# Tuning a minibinder against a NifU N-terminal domain protein

The target was the NIF system FeS cluster assembly NifU N-terminal domain-containing protein from Gammaproteobacteria.

Target sequence: MGNNIATQHYSAQVEQYFRRPVLPMGRDIRGEAGSVRQGARICFAADVRNNCLRNVGFRALACPHIIAGCNRVAEQLEGAEVNALLAVAVQDLQAEFDIPIEKAGKLLIIHDALQACFADLQVNIATI

Starting minibinder: MTFEEIIEEILKKYGDSTKEQVAAYILDYIMDKLDPDDPKYKEARELLDKAEEGWVSGSFSSMATLKILVKVLEKLGINPEDIEKALRKALEGQ

Here is the predicted structure of the unmutated complex.
Amino acid sequence: MGNNIATQHYSAQVEQYFRRPVLPMGRDIRGEAGSVRQGARICFAADVRNNCLRNVGFRALACPHIIAGCNRVAEQLEGAEVNALLAVAVQDLQAEFDIPIEKAGKLLIIHDALQACFADLQVNIATI
Amino acid sequence: MTFEEIIEEILKKYGDSTKEQVAAYILDYIMDKLDPDDPKYKEARELLDKAEEGWVSGSFSSMATLKILVKVLEKLGINPEDIEKALRKALEGQ
Repeated sequence: MGNNIATQHYSAQVEQYFRRPVLPMGRDIRGEAGSVRQGARICFAADVRNNCLRNVGFRALACPHIIAGCNRVAEQLEGAEVNALLAVAVQDLQAEFDIPIEKAGKLLIIHDALQACFADLQVNIATI
Repeated sequence: MTFEEIIEEILKKYGDSTKEQVAAYILDYIMDKLDPDDPKYKEARELLDKAEEGWVSGSFSSMATLKILVKVLEKLGINPEDIEKALRKALEGQ
């Protein structure tokens, strides 16, 4: 079924998280993933102190569903141990935000960006 | 009204701080209209690649990113009034 007018319906949770102000990003680790072909391009970044994440932020060119997901993930990761980067259950975001099934695949891009952050941590371990 | 005039009026009414939200709503609209078999898809995709690289790297401002998204809307032949209606609904009603 096609939409002749893009009158997307966004859940209340999407609207709440999507509208959060852009926060300064940390500078110790950075991870990027995605492309326009995949439907989103995402970069996460954070500082690392005492093996914990600080100032977790992101920049994304993505639909409101994915931006909301990124904000939700950033909230979850703030203050968490660095291994949490690998443990975020991005598929749970589909239900939390009532994301349409056809857009749910984009949530994996969030996971990929977090994996890239973890990989960057391994390269930059001396700066933590 | 042109896309540029619509965006300017939207930002005046809802605040300049909504630029990034407006960009996200426009992107979602674009992705709904993008037909992979249309020759315009290649040009639209190249512009989108430019916007995403510039925005995510921090080399483009929110406004520069929005201007590129407007060019994508033009390439896809989208009616400016339809975008205005969608943006106002998203920003108000939610």

Every structure and binding outcome here was predicted by computation, and none was measured.

## 1. A24G

The A24G variant was predicted to bind far less strongly than the starting design. Ala24, in the binder's second helix, had rested against the target's Phe18 and Pro64, whereas glycine only grazed Pro64 and its neighbors. Losing the methyl group likely left a gap, and glycine may also have loosened the helix.

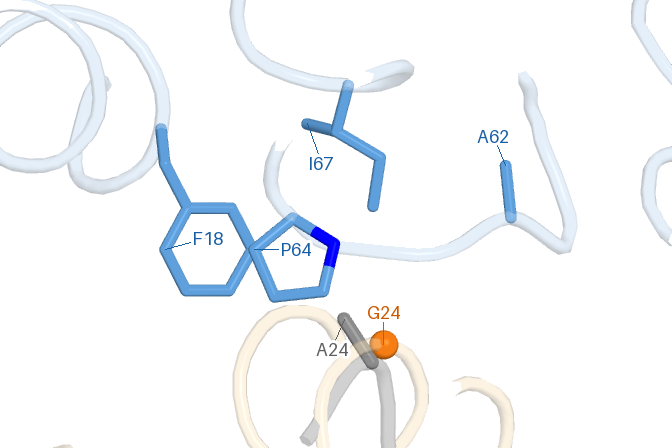
A24G beside the target's Phe18, Ala62, Pro64 and Ile67, with the old side chain gray, the new one orange and target residues blue. In every panel, a dashed line is a polar contact in that particular model; the text follows the consensus of the predictions, so the two can differ.

## 2. Y25L/V56Y

Y25L/V56Y was a predicted impairment. Leu25 kept the tyrosine's contacts with the target's Tyr10, Phe18 and Pro64 but, lacking a hydroxyl, dropped its hydrogen bonds to Glu15 and Arg19. In the binder's third helix, Tyr56 gained a hydrogen bond to target Glu32 and gave up valine's contact with Cys43. Either substitution could have been responsible.

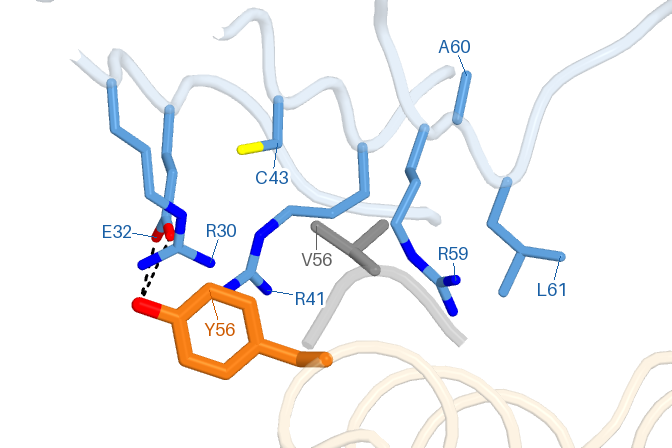
V56Y with nearby target residues, including Glu32, Arg41 and Cys43.

## 3. Y25G/D32A

Predicted affinity after Y25G/D32A turned out far lower. Gly25 retained none of the tyrosine's steady contacts, Ala32 lost the aspartate's hydrogen bond to target Gln8, and the binder shifted on the target. Removing a large, well-connected ring seemed the likelier cause, though this pair could not establish that.

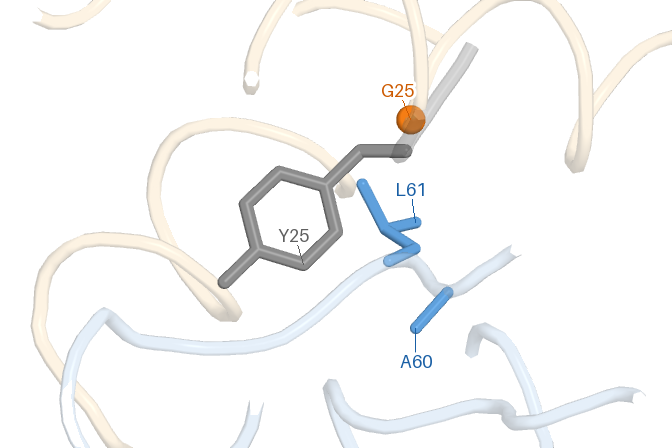
Y25G with the target's Ala60 and Leu61, the old binder overlaid on the new pose.

## 4. F60L/Q94E

The F60L/Q94E mutant was expected to bind about as avidly as the parent sequence, still the starting design. The binder's loop position 60 only brushed target Arg59 with either side chain. At the binder's C-terminus, Glu94 lost glutamine's contact with target Arg19, apparently a dispensable one.

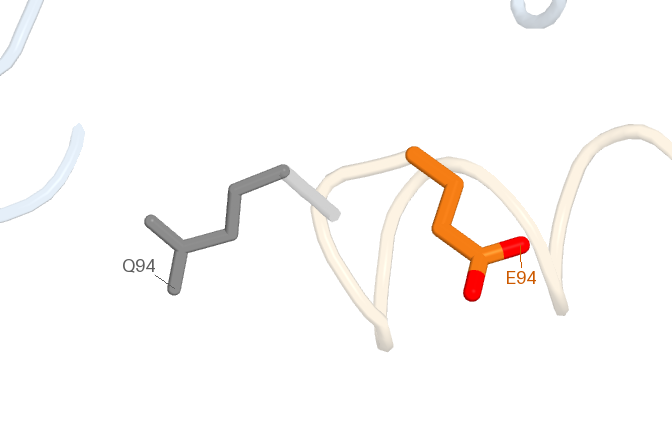
Q94E with the old binder overlaid on the new pose and no target residue close enough to draw.

## 5. Y25N

Y25N greatly weakened predicted binding. The variant could not be placed reliably on the target, so its contacts were unknown. Asparagine can form hydrogen bonds, but it was probably too short and polar to replace a ring that covered the target's Tyr10, Phe18 and Pro64 while reaching Glu15 and Arg19. All three replacements of binder Tyr25 fitted a need for both bulk and polar reach.

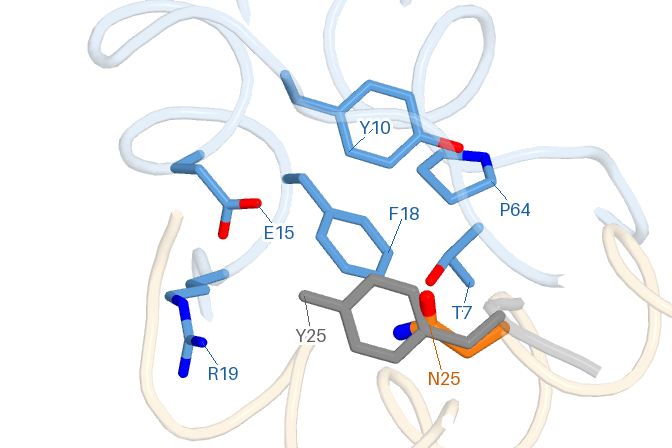
Y25N among the target's Tyr10, Glu15, Phe18, Arg19 and Pro64.

## 6. D28M/D32N

The D28M/D32N variant's computed affinity sank far below that of the parent sequence, and no dependable binding arrangement emerged. Asp28, in the binder's second helix, had formed a salt bridge with target Lys103 and a hydrogen bond with Tyr10. Methionine could offer neither a charge nor a comparable hydrogen bond, although the accompanying loss of binder Asp32 left the blame unsettled.

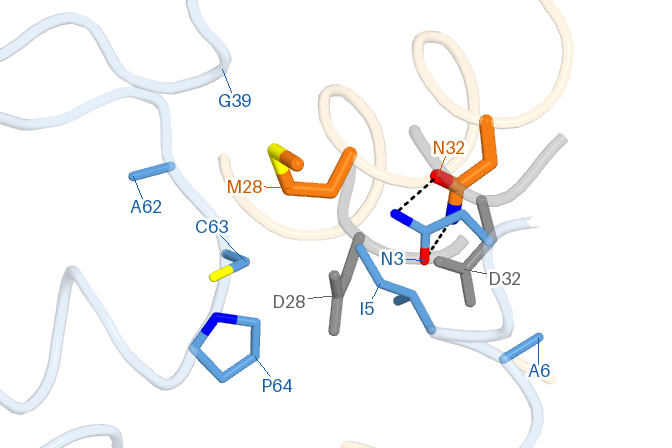
D28M/D32N near the target's Asn3, Ile5, Cys63 and Pro64.

## 7. Q21Y/G58E

The Q21Y/G58E variant was predicted to bind more strongly, and it became the parent sequence. Tyr21, in the binder's second helix, kept glutamine's contacts with the target's Phe18 and Arg19 and added a hydrogen bond to the Arg19 backbone. In a binder loop, Glu58 lay against target Arg59, which glycine had hardly reached. A ring beside a ring and an acid beside a base both made chemical sense, but their contributions were not separated.

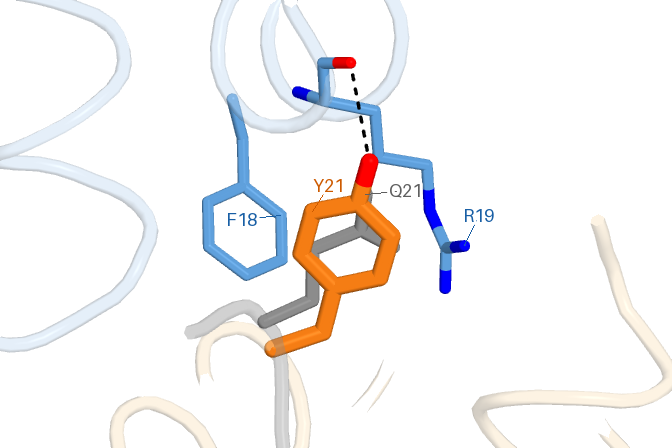
Q21Y beside the target's Phe18 and Arg19.

## 8. L48F

L48F was predicted to be a severe impairment. Like leucine, Phe48 in the binder's third helix touched target Val36, but the binder shifted, and its Tyr25 lost contact with the target's Glu15, Phe18 and Arg19. The rigid ring may have been too bulky, disturbing interactions on another helix.

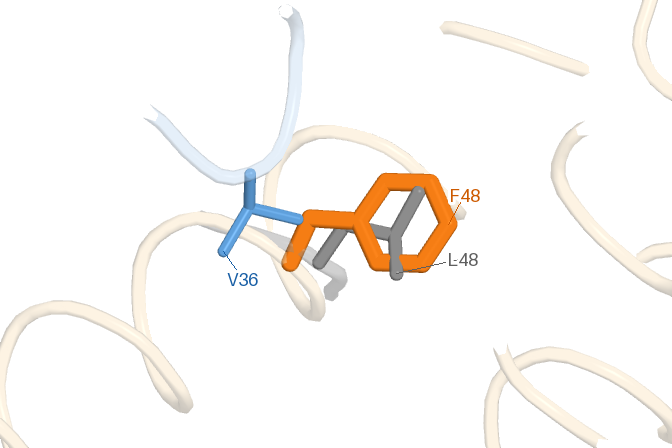
L48F next to the target's Val36.

## 9. E52D/T65S

Modelled affinity following E52D/T65S came out lower. Asp52, in the binder's third helix, kept the salt bridge to target Arg41 but lost glutamate's hydrogen bond to the Val36 backbone, plausibly because it was shorter. Ser65, in the fourth helix, made firmer contact with target Leu61 than threonine had. Binder Trp55 also lost its backbone hydrogen bond to target Arg59. Neither substitution could be blamed alone.

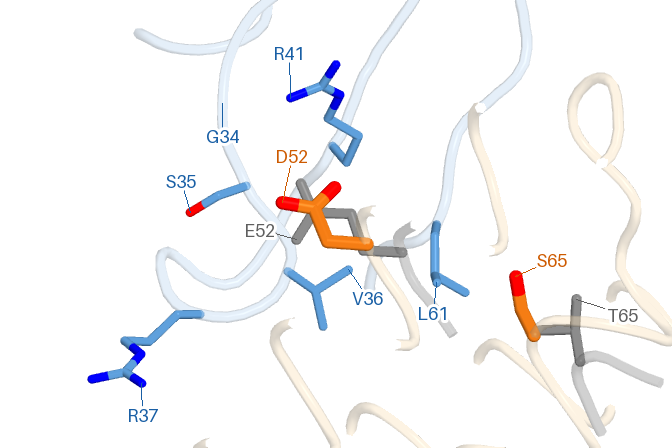
E52D/T65S with the target's Ser35, Val36, Arg41 and Leu61.

## 10. D28N

The D28N mutant was predicted to bind far less avidly than the parent sequence and had no trustworthy placement on the target. Asparagine nearly matches aspartate in shape but carries no charge. This single substitution therefore suggested that the binder's salt bridge to target Lys103 was central, consistent with the earlier methionine result.

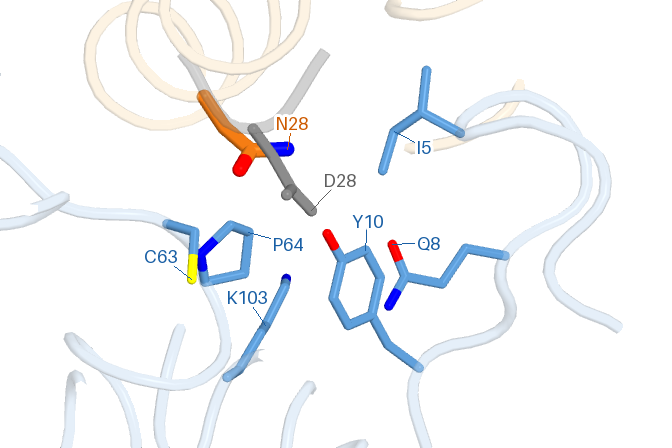
D28N among the target's Tyr10, Cys63, Pro64 and Lys103.

## 11. D32N/L91F

D32N/L91F left predicted binding essentially unchanged. Binder Asp32 had only skimmed target Asn4 in this parent sequence, and asparagine made no lasting contact. Phe91, in the fifth helix, leaned on target Arg19 without evident benefit. The tolerance of D32N here further implicated D28M in variant 6.

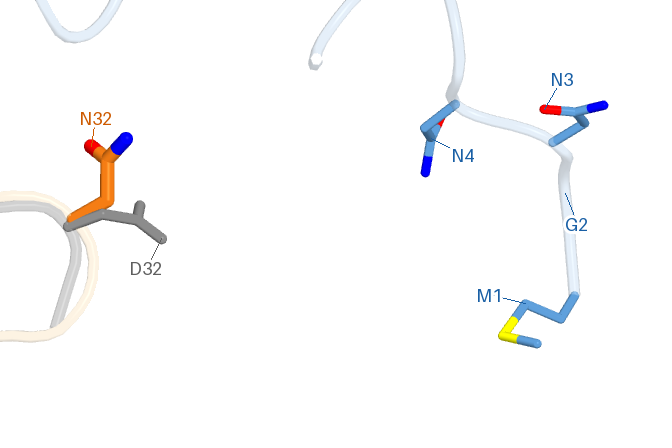
D32N near the target's Met1, Gly2, Asn3 and Asn4.

## 12. E52Q

The E52Q variant's predicted affinity rose above that of the parent sequence, which it replaced. Gln52 gave up the salt bridge to target Arg41 but hydrogen-bonded to the backbones of both Ser35 and Val36 and touched Leu61. Target Arg37 also swapped salt-bridge partners, from binder Asp49 to binder Asp37. Position 52 apparently needed no charge, and a neutral side chain of the same length may have settled more easily against this partly hydrophobic surface.

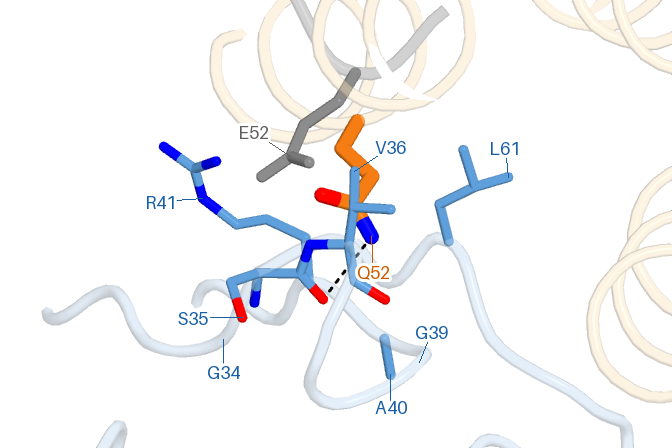
E52Q with the target's Ser35, Val36, Arg41 and Leu61.

## 13. A51S/V56I

The A51S/V56I variant was expected to bind far less strongly, and its position on the target was uncertain. In the binder's third helix, Ala51 had sat just within reach of target Leu61, while Val56 had touched Glu32, Arg41 and Ile42. Adding a hydroxyl or a carbon may have upset a close fit, but the contacts did not explain so large a drop.

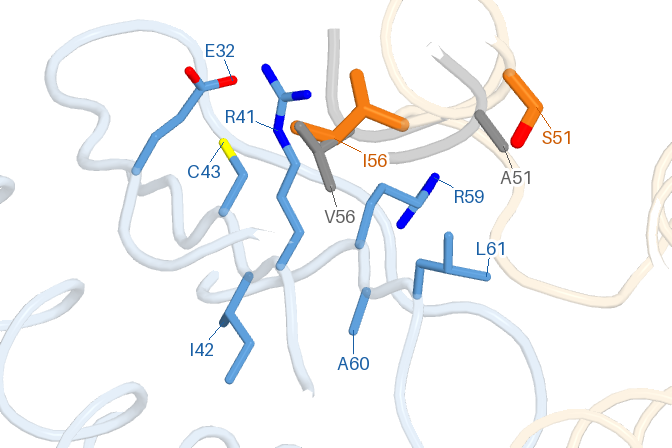
A51S/V56I with the target's Glu32, Arg41, Ile42 and Leu61.

## 14. Q52M/F60Q

Q52M/F60Q was a predicted wash. Met52 lost glutamine's hydrogen bonds to the target backbone but kept its other contacts and added Ala40, so hydrophobic contact may have compensated. Binder Gln60 lost phenylalanine's marginal contact with target Arg59. Neither substitution was carried forward from this variant.

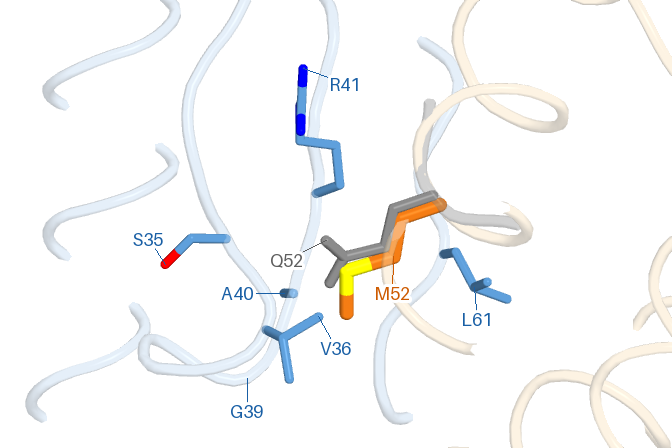
Q52M against the target's Ser35, Val36, Ala40, Arg41 and Leu61.

## 15. A24I/W55D

Computed affinity after A24I/W55D fell steeply, and no credible complex was found. Isoleucine may have crowded the spot where binder Ala24 met the target's Phe18 and Pro64. Trp55, in the binder's third helix, had lain along the target strand from Arg59 to Leu61, hydrogen-bonding to Arg59 and the Ala60 backbone. A small, charged aspartate could hardly cover that surface. Either change might have sufficed.

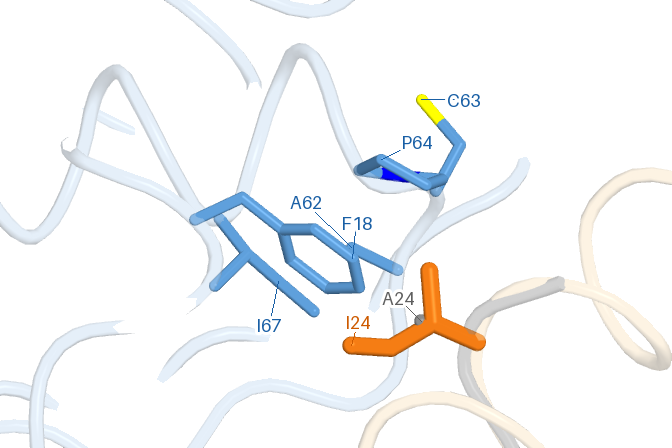
A24I near the target's Phe18, Pro64 and Ile67, with the variant overlaid on the earlier design's pose.

## 16. A51M

The A51M mutant was expected to bind much less avidly than the parent sequence. Met51 reached target Leu61 more fully than alanine had, but neighboring contacts rearranged: binder Met31 left target Gly39, and binder Asp37 lost its salt bridge to target Arg37. Together with the serine-containing variant, this hinted that position 51 had little room beyond a methyl group.

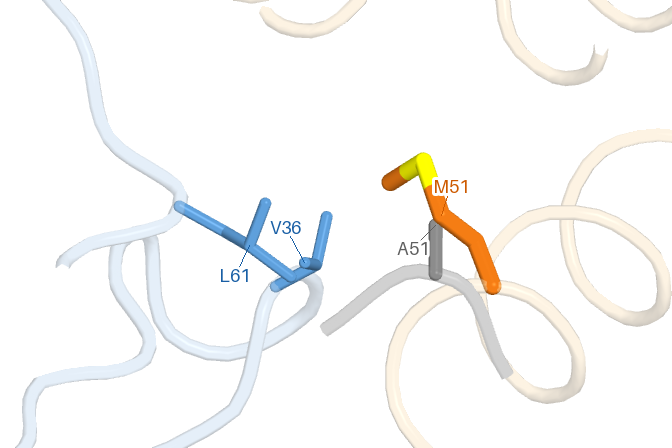
A51M beside the target's Val36 and Leu61.

## 17. Q52M/A86W

Q52M/A86W strengthened predicted binding and became the parent sequence. Met52 made the same contacts as in variant 14. In the binder's fifth helix, Ala86 had made no steady contact, whereas Trp86 reached Ile5, Gln8 and Tyr10 near the target's N-terminus. Since Q52M had brought no gain alongside F60Q, the broad indole ring was the likelier source of improvement, although A86W was never tried alone.

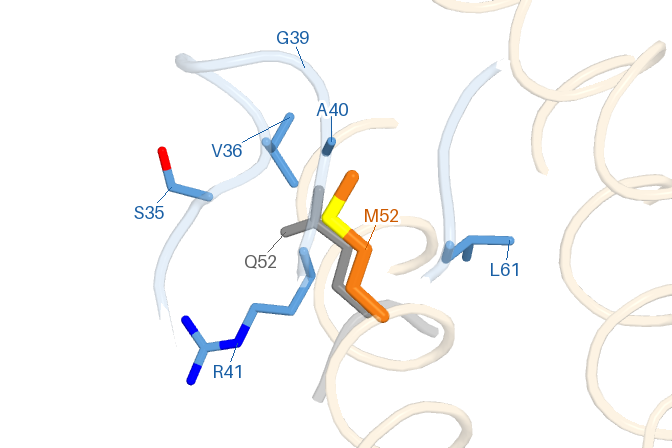
Q52M with the target's Ser35, Val36, Ala40, Arg41 and Leu61.

## 18. D32S

The D32S variant's modelled affinity stayed about level with that of the parent sequence, which was retained. Ser32 lost aspartate's contact with target Ile5, while binder Trp86 traded its contact with target Tyr10 for a backbone hydrogen bond to Gln8. Position 32 again appeared to contribute little.

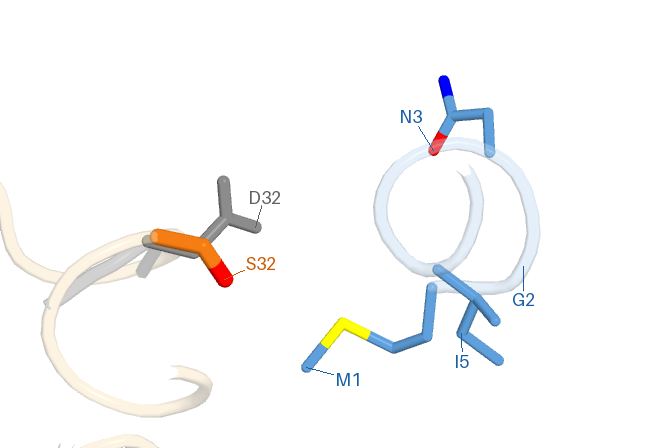
D32S near the target's Met1, Gly2, Asn3 and Ile5.

## The final design

Variant 17 was the best overall, carrying Q21Y/E52M/G58E/A86W relative to the start. It had a confidently modelled interface and was predicted to bind far more strongly than the starting design.

Final sequence: MTFEEIIEEILKKYGDSTKEYVAAYILDYIMDKLDPDDPKYKEARELLDKAMEGWVSESFSSMATLKILVKVLEKLGINPEDIEKWLRKALEGQ

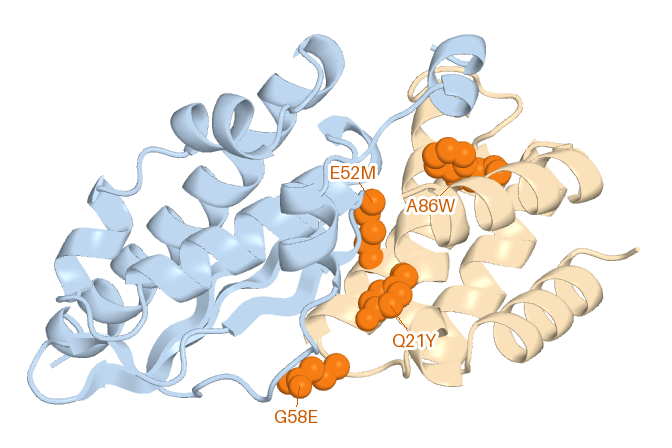
The final complex, with the target pale blue, the binder pale orange and side chains that differ from the start as orange spheres.

## What this target wants from a binder

The predictions favored a core on the binder's second helix: alanine at 24 against the target's Phe18 and Pro64, tyrosine at 25 reaching Glu15 and Arg19, and negatively charged aspartate at 28 facing Lys103.

On the third helix, they favored leucine at 48 against target Val36, alanine at 51, and a long, neutral glutamine or methionine at 52. Trp55 and Val56 seemed worth keeping along the target's strands, though they were only changed in pairs with other residues.

Around this core, the predicted gains came with Tyr21 beside target Phe18, Glu58 forming a salt bridge with target Arg59, and Trp86 against the target's N-terminal stretch, each introduced with a second substitution. Binder positions 32, 60, 91 and 94 appeared tolerant.

The predictions argued against glycine at binder position 24, a smaller side chain at 25, loss of the charge at 28, and extra bulk at 48 or 51.